Interviewer: The target is a PadR-family transcription regulator from Actinomycetes, possibly just one domain of it, and the binder is a 79-residue minibinder.

Target sequence: MSSTRVLLLGVLLDGPLHGYEVRRRLELMGTQHWANVAYGSIYHGLGKMADEGLLERMEEGKGGKTLYAITDVGRAEFGRHLLSHWWEIKPIVDPFQVAITFMDRLSAGELASAMEARAAQLQFSIGMTERAIGGKQAYGAPRHIDECLRLNILQLKAQLAWVGEAAEKVRNGDLP

Starting binder: SNGLTEEEMEEYEDIIDIVMQKKYEIQKDKEAPPENKADYEKINEFIDEIFKKDPSLKEEVKELKKNLKELKELVEKYQ

This is the structural model for those sequences.
């Protein structure tokens, strides 16, 4: 089961929602920072899971609008796949690794400038992410709502540390 | 809802659900009901009014218009 499908099931645990409400819930959770929340992805997932019996379609009677409710089968599938998301370690696919792979195709001046620019962008992104933490419990968010953002900050700081060390090596002629 | 009434926002959200659900159903069933051109024109006019009243919806409106166009194409394909 894809991570998108597990995410959609999770949003529906607290009661039936229309598709636009599902997207609104995902946006309030900050999911757009790490998941695809386009209408196409959401409605395809909802429709598919309803056809598979993980969700039930309920109509409100006006305009043919559909309310989606999670079924007992859907709850069981969510629980099983939630646990596998804790155990499974997937490879990190980061476009920056392409830049590192071909760092020898830049002149020393270009490389130094690129590393300096990236470090500035990382510092900016860390600051932006730090400012996004907090203030969500007043809207009923759980105490742990910001843990994805805290993890993202640690990942950005690890890359910043690498860039700093790499830039020193470039200046000393030890990289590429 | 910076310039939208609650009724306008609710109707906009209803249109999103209807367009996206019809699109999914037609793609799945490979069948479409007869097309009503007046409905598409009215929907497009309403979406334009929504964007005019709340420009912060620019990206959502762009996404919805793309999906409405795709729905129209699916209806024509499977009639």
């Amino acid at each position: 089961m894809s991570s998108t499908r597990v995410l959609l099931l999770g949003v529906l645990l607290d009661g039936p929602l229309h598709g636009y409400e599902v997207r609104r819930r995902l946006e309030l959770m900050g999911t757009q920072h790490w998941a695809n929340v386009a209408y196409g992805s959401i409605y395809h997932g909802l429709g598919k899971m309803a056809d598979e019996g993980l969700l039930e379609r309920m109509e409100e009677g006006k305009g043919g609008k559909t309310l989606y409710a999670i079924t007992d089968v859907g709850r069981a599938e969510f629980g099983r796949h939630l646990l596998s998301h804790w155990w499974e370690i997937k490879p990190i696919v980061d476009p920056f690794q392409v830049a590192i792979t071909f760092m020898d195709r830049l002149s020393a001046g270009e490389l130094a400038s690129a590393m300096e620019a990236r470090a500035a962008q990382l510092q900016f992104s860390i600051g932006m992410t730090e400012r996004a933490i907090g203030g969500k419990q007043a809207y009923g968010a759980p105490r742990h709502i910001d843990e994805c953002l805290r993890l993202n900050i640690l990942q950005l700081k690890a890359q910043l540390a690498w860039v700093g060390e790499a830039a020193e090596k470039v200046r000393n002629g030890d990289l590429p | 809802s910076n310039g939208l009434t609650e009724e306008e926002m609710e109707e906009y959200e209803d249109i999103i659900d209807i367009v996206m659900q019809k699109k999914y159903e037609i793609q799945k069933d490979k069948e479409a009901p007869p097309e009503n051109k007046a409905d598409y024109e009215k929907i497009n006019e309403f979406i334009d009014e929504i964007f005019k009243k709340d420009p912060s919806l620019k990206e959502e409106v762009k996404e919805l218009k793309k999906n409405l166009k795709e729905l129209k194409e699916l209806v024509e394909k499977y009639q």

Where do they meet?

Designer: The binder's first helix lies across the target's Y20, Y39 and Y43, reaching D51 at one end and the K65 loop at the other. Its third helix approaches the target's R23. Every structure and outcome here is computed, and nothing is measured.

Interviewer: What does the first step, E13→H, do?

Designer: It ranks higher, and H13 enters the working design. The binder's glutamate packs against the target's Y20 and forms a salt bridge with R24. Histidine gives up the bridge but keeps the packing, so a ring may simply suit the tyrosine better.

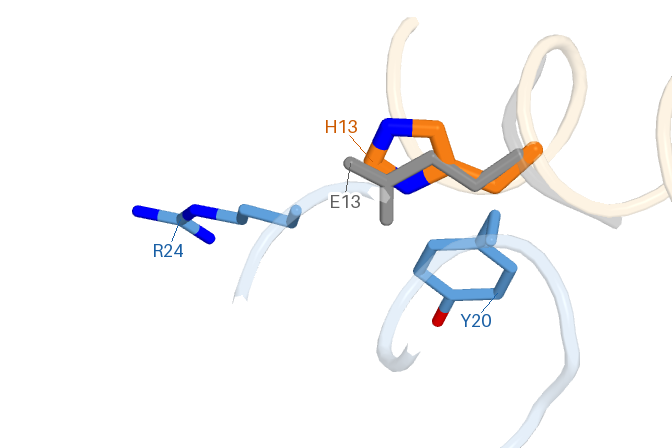
E13→H beside the target's Y20 and R24, with the old side chain gray, the new one orange and target residues blue. The close-ups each come from a single predicted structure, whose polar contacts are dashed; some don't hold up in repeat predictions, and the text doesn't count them.

Interviewer: And I16→V + D17→S?

Designer: A large predicted loss, with no reliable placement of the binder. In the working design, I16 rests on the target's Y39 and Y43, while D17 hydrogen-bonds to Y43 and the backbone of Y20. Both replacements are shorter and may fall out of reach, but their effects can't be separated.

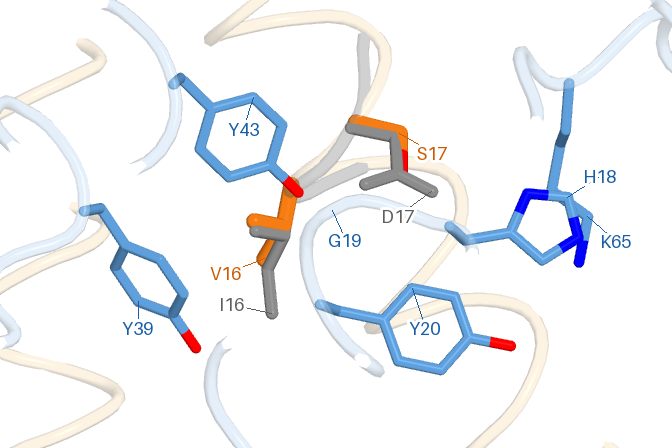
I16→V + D17→S, overlaid on the earlier design's pose, near the target's Y20, Y39 and Y43.

Interviewer: What about E63→D, on the third helix?

Designer: That ranks far lower. The binder's E63 pairs with the target's R23, touches A38 and Y39, and hydrogen-bonds to the Y39 backbone. Aspartate has the same charge but holds no lasting contact, and the binder's M20 and E60 lose interactions with Y39 too. Being one carbon shorter seems to matter.

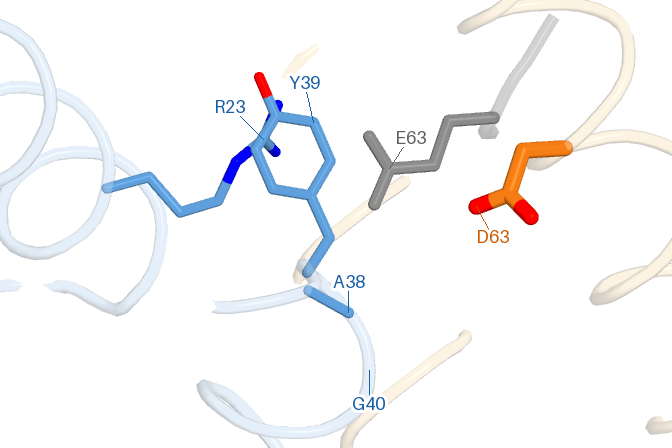
E63→D near the target's R23, A38 and Y39.

Interviewer: How does H13→E + Q21→E compare?

Designer: It comes out about level, so the working design stands. E13 regains its bridge to the target's R24. Position 21 trades a hydrogen bond with the target's Y68 for bonds to T66 and packing on Y43 and T66, while the binder's E25 pairs with the target's R57. Since the pair undoes the earlier gain, Q21→E may be compensating.

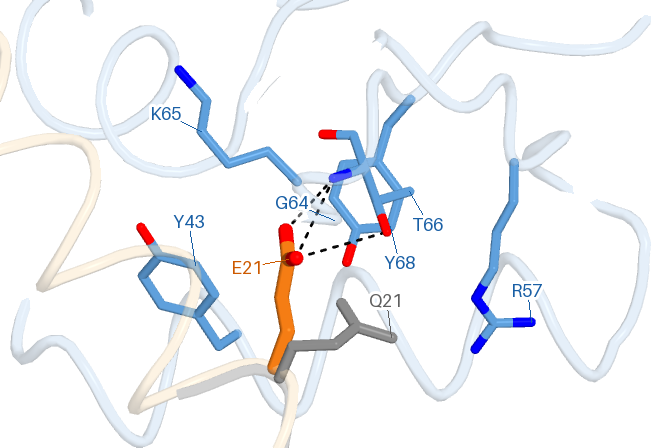
Q21→E among the target's Y43, R57, T66 and Y68.

Interviewer: What happens with E63→L?

Designer: It ranks lower. Leucine still leans on the target's Y39, but can form neither the backbone hydrogen bond nor the salt bridge to R23. The binder's E60 takes over that arginine, which may soften the loss, though it gives up its own hydrogen bond to Y39.

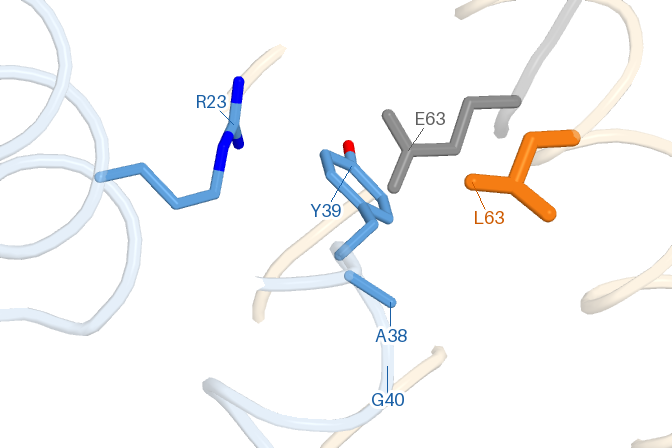
E63→L beside the target's R23 and Y39.

Interviewer: And I16→Q + E63→D?

Designer: The predicted loss is large. Where isoleucine packs on the target's Y39 and Y43, the polar glutamine only grazes Y20, R23 and Y43, and D63 just brushes Y39. E63→D already ranks far lower alone, so this says little about the glutamine's own cost.

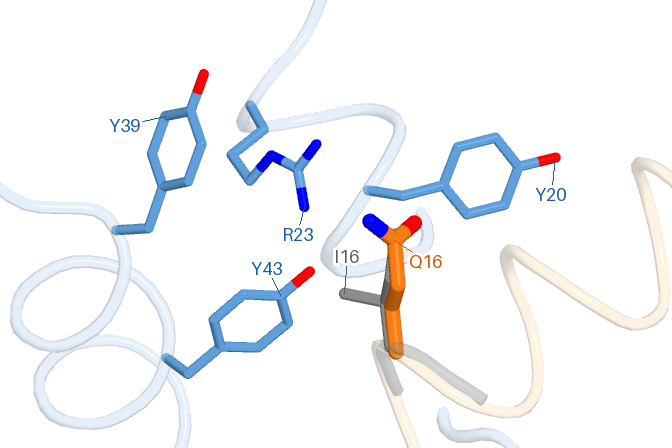
I16→Q near the target's Y20, R23, Y39 and Y43.

Interviewer: Where does M9→R + H13→E land?

Designer: It ranks lower. Neither methionine nor arginine at binder position 9 keeps hold of the target. E13 packs on the target's Y20, this time without bridging to R24, and the binder's D17 loses its packing on Y20. That fits a preference for histidine, although R9 may contribute.

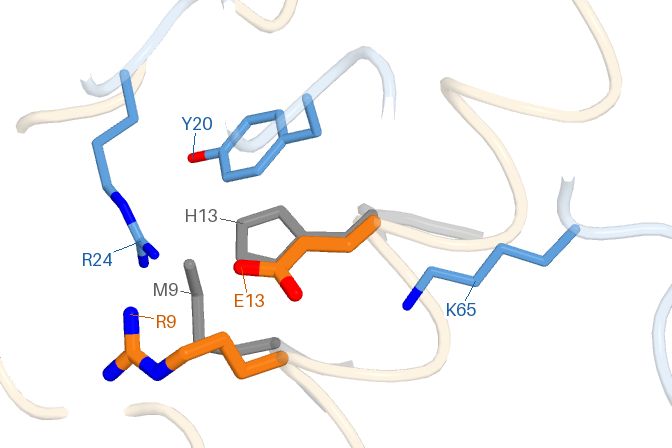
M9→R + H13→E with the target's Y20, R24 and K65.

Interviewer: What does M20→V do?

Designer: It brings a large predicted loss and leaves the binder's position uncertain. The binder's methionine lies against the target's Y39 and Y43, where a long, flexible, nonpolar chain can mould itself to the rings. Valine is nonpolar too, but is probably too short, and its branching is less favorable in a helix.

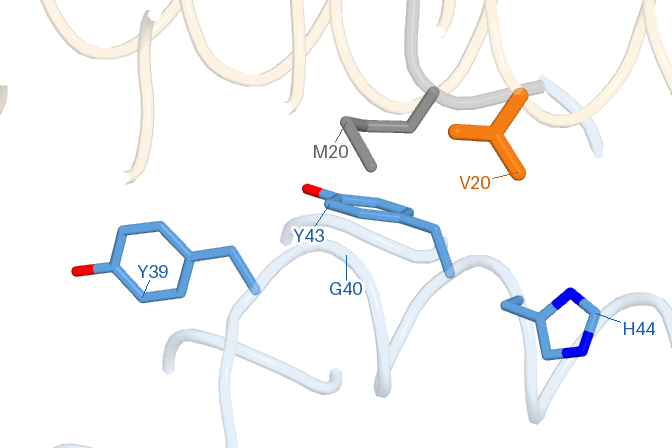
M20→V near the target's Y39 and Y43.

Interviewer: And D14→E?

Designer: This step ranks lower. Both acids pack against the target's K65 and form a salt bridge with it, so the contacts don't explain the difference. The working design keeps aspartate.

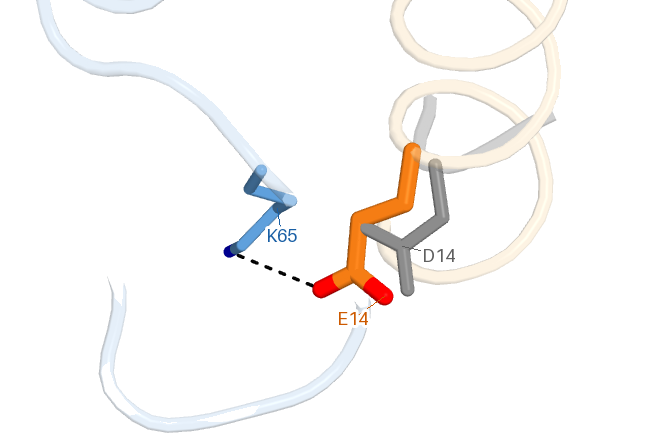
D14→E beside the target's K65.

Interviewer: How does Y24→W fare?

Designer: It ranks far lower. The binder's tyrosine packs on the target's H44 and G47, and hydrogen-bonds to D51 and the backbone of G47 and K48. Tryptophan still covers that helix but makes none of those bonds, and the binder's I16 slips off the target's Y43. Extra ring surface apparently can't replace a well-placed hydroxyl.

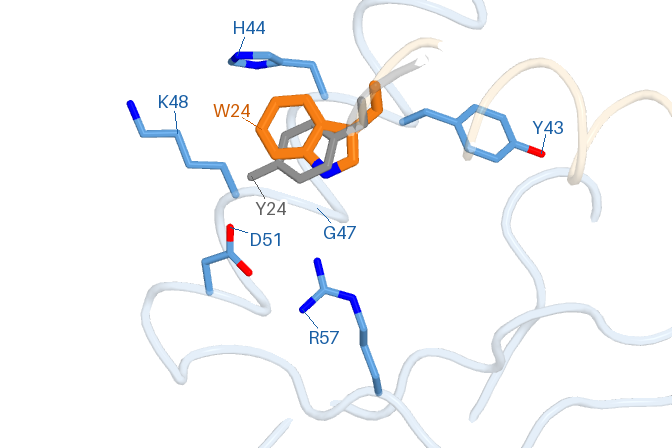
Y24→W against the target's H44, G47, K48 and D51.

Interviewer: What comes of E10→D + E63→A?

Designer: A predicted loss. Binder position 10 is marginal either way, skimming the target's K65 before and Y20 after. Alanine at 63 loses the hold on the target's R23, A38 and Y39, and the binder's E60 again picks up R23. I suspect the alanine, but this step doesn't isolate it.

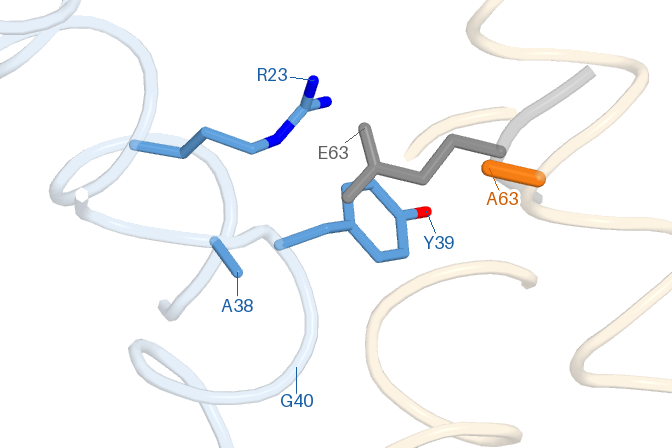
E63→A near the target's R23, A38 and Y39.

Interviewer: And M20→E?

Designer: It ranks far lower, and no dependable complex emerges. Glutamate has more reach than valine, but puts a charge where methionine packs on the target's Y39 and Y43. Together, the two edits suggest that this position needs both length and nonpolar character.

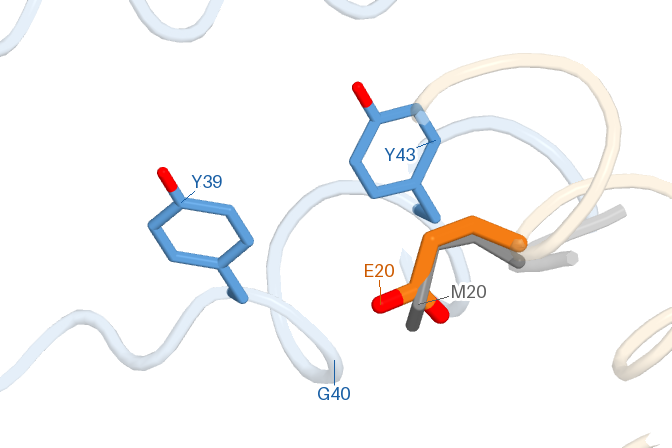
M20→E near the target's Y39 and Y43.

Interviewer: What about K28→Y?

Designer: That is a large predicted loss, without a convincing binding mode. The binder's lysine forms a salt bridge with the target's D51, despite sitting near the positive R57. Tyrosine removes the repulsion along with the bridge and adds a bulky ring. The bridge may be worth more than the repulsion costs.

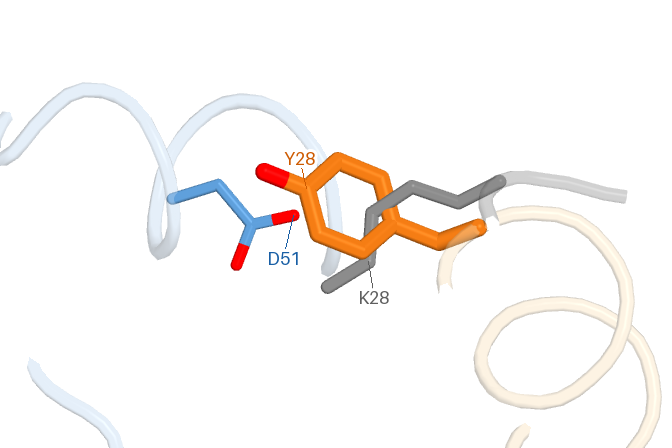
K28→Y beside the target's D51.

Interviewer: How does E6→K + Q21→E do?

Designer: It ranks higher, and both edits join the working design. Binder position 6 has no stable contact before or after. In place of glutamine's bond to the target's Y68, E21 packs on Y43, K65 and T66 and hydrogen-bonds to T66, including its backbone. The binder's E25 also bridges to the target's R57. An acid plausibly suits these basic surroundings, but neither edit appears alone, so the credit stays with the pair.

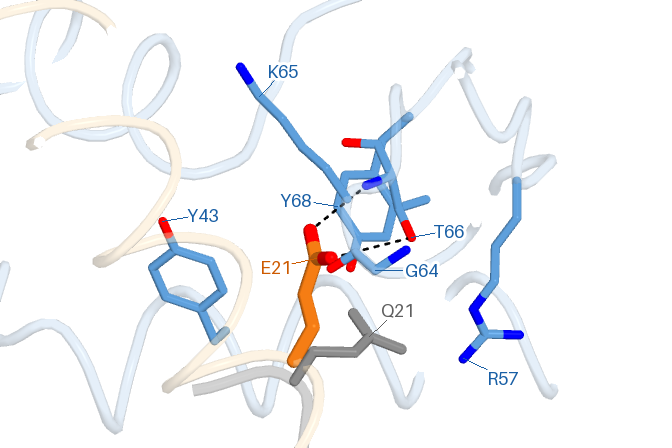
Q21→E among the target's Y43, R57, K65, T66 and Y68.

Interviewer: And E63→I?

Designer: It ranks lower. Like leucine, isoleucine keeps the packing on the target's Y39 but loses the backbone bond and leaves R23 to the binder's E60. The binder's E21 also comes off the target's Y43. Nonpolar contact appears to supply only part of what glutamate offers here.

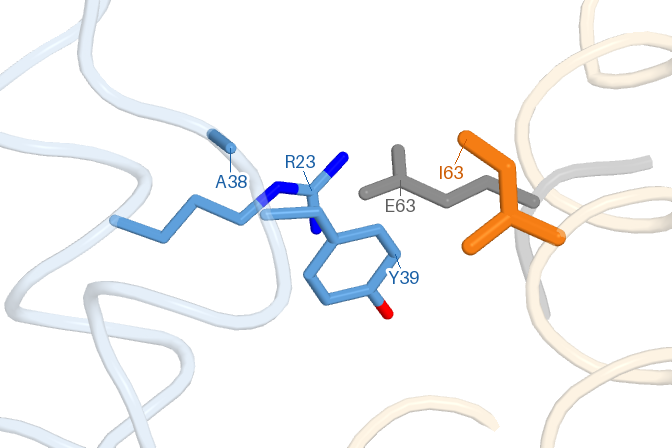
E63→I beside the target's R23, A38 and Y39.

Interviewer: What does I18→S do?

Designer: It gives a predicted gain and is carried forward. The binder's isoleucine only skims the target's G64 and K65, serine makes no lasting contact, and the binder's E21 loses its interactions with the target's T66. The contacts don't account for the gain, though replacing a largely unused hydrophobic side chain might help.

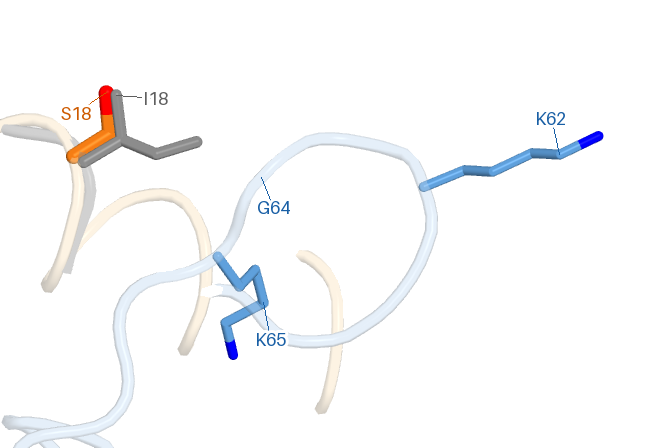
I18→S near the target's K62, G64 and K65.

Interviewer: Which design comes out on top?

Designer: The one carrying E6→K + E13→H + I18→S + Q21→E. It ranks far higher than the start, and its interface is predicted with confidence.

Final binder: SNGLTKEEMEEYHDIIDSVMEKKYEIQKDKEAPPENKADYEKINEFIDEIFKKDPSLKEEVKELKKNLKELKELVEKYQ

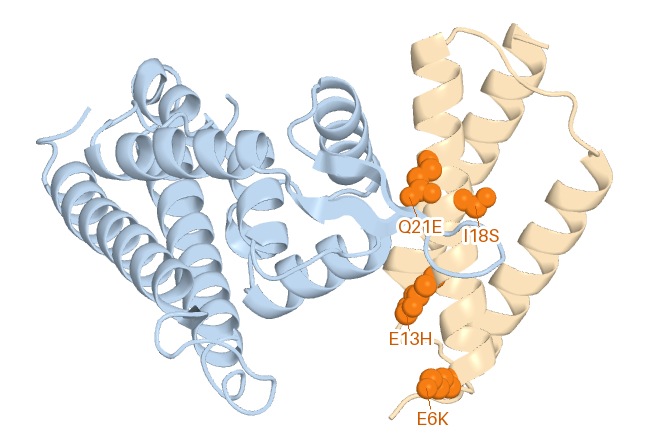
The whole final complex, with the target pale blue, the binder pale orange and side chains that differ from the start as orange spheres.

Interviewer: So what does this target want from a binder?

Designer: The predictions favor a nonpolar core against the target's Y39 and Y43, supplied by the binder's M20 and probably I16. Beside it, the binder's D17 bonds to the target's Y43 and Y20 backbone, though positions 16 and 17 are never changed alone. They also favor histidine at 13 against the target's Y20, tyrosine at 24 for its hydrogen bonds, and lysine at 28 opposite the target's D51.

Acids suit the basic rim, and their length matters: aspartate at binder position 14 for the target's K65, and glutamate at 63 to reach both R23 and the Y39 backbone. In the final model, the binder's E21 meets the target's Y43 and Y68, and E25 pairs with the target's R57. Position 18 can be small and polar.

The predictions argue against a short or charged residue at binder position 20, tryptophan at 24, tyrosine at 28, and a shorter acid or a nonpolar side chain at 63. Even swaps that preserve charge or aromatic character can rank far lower here.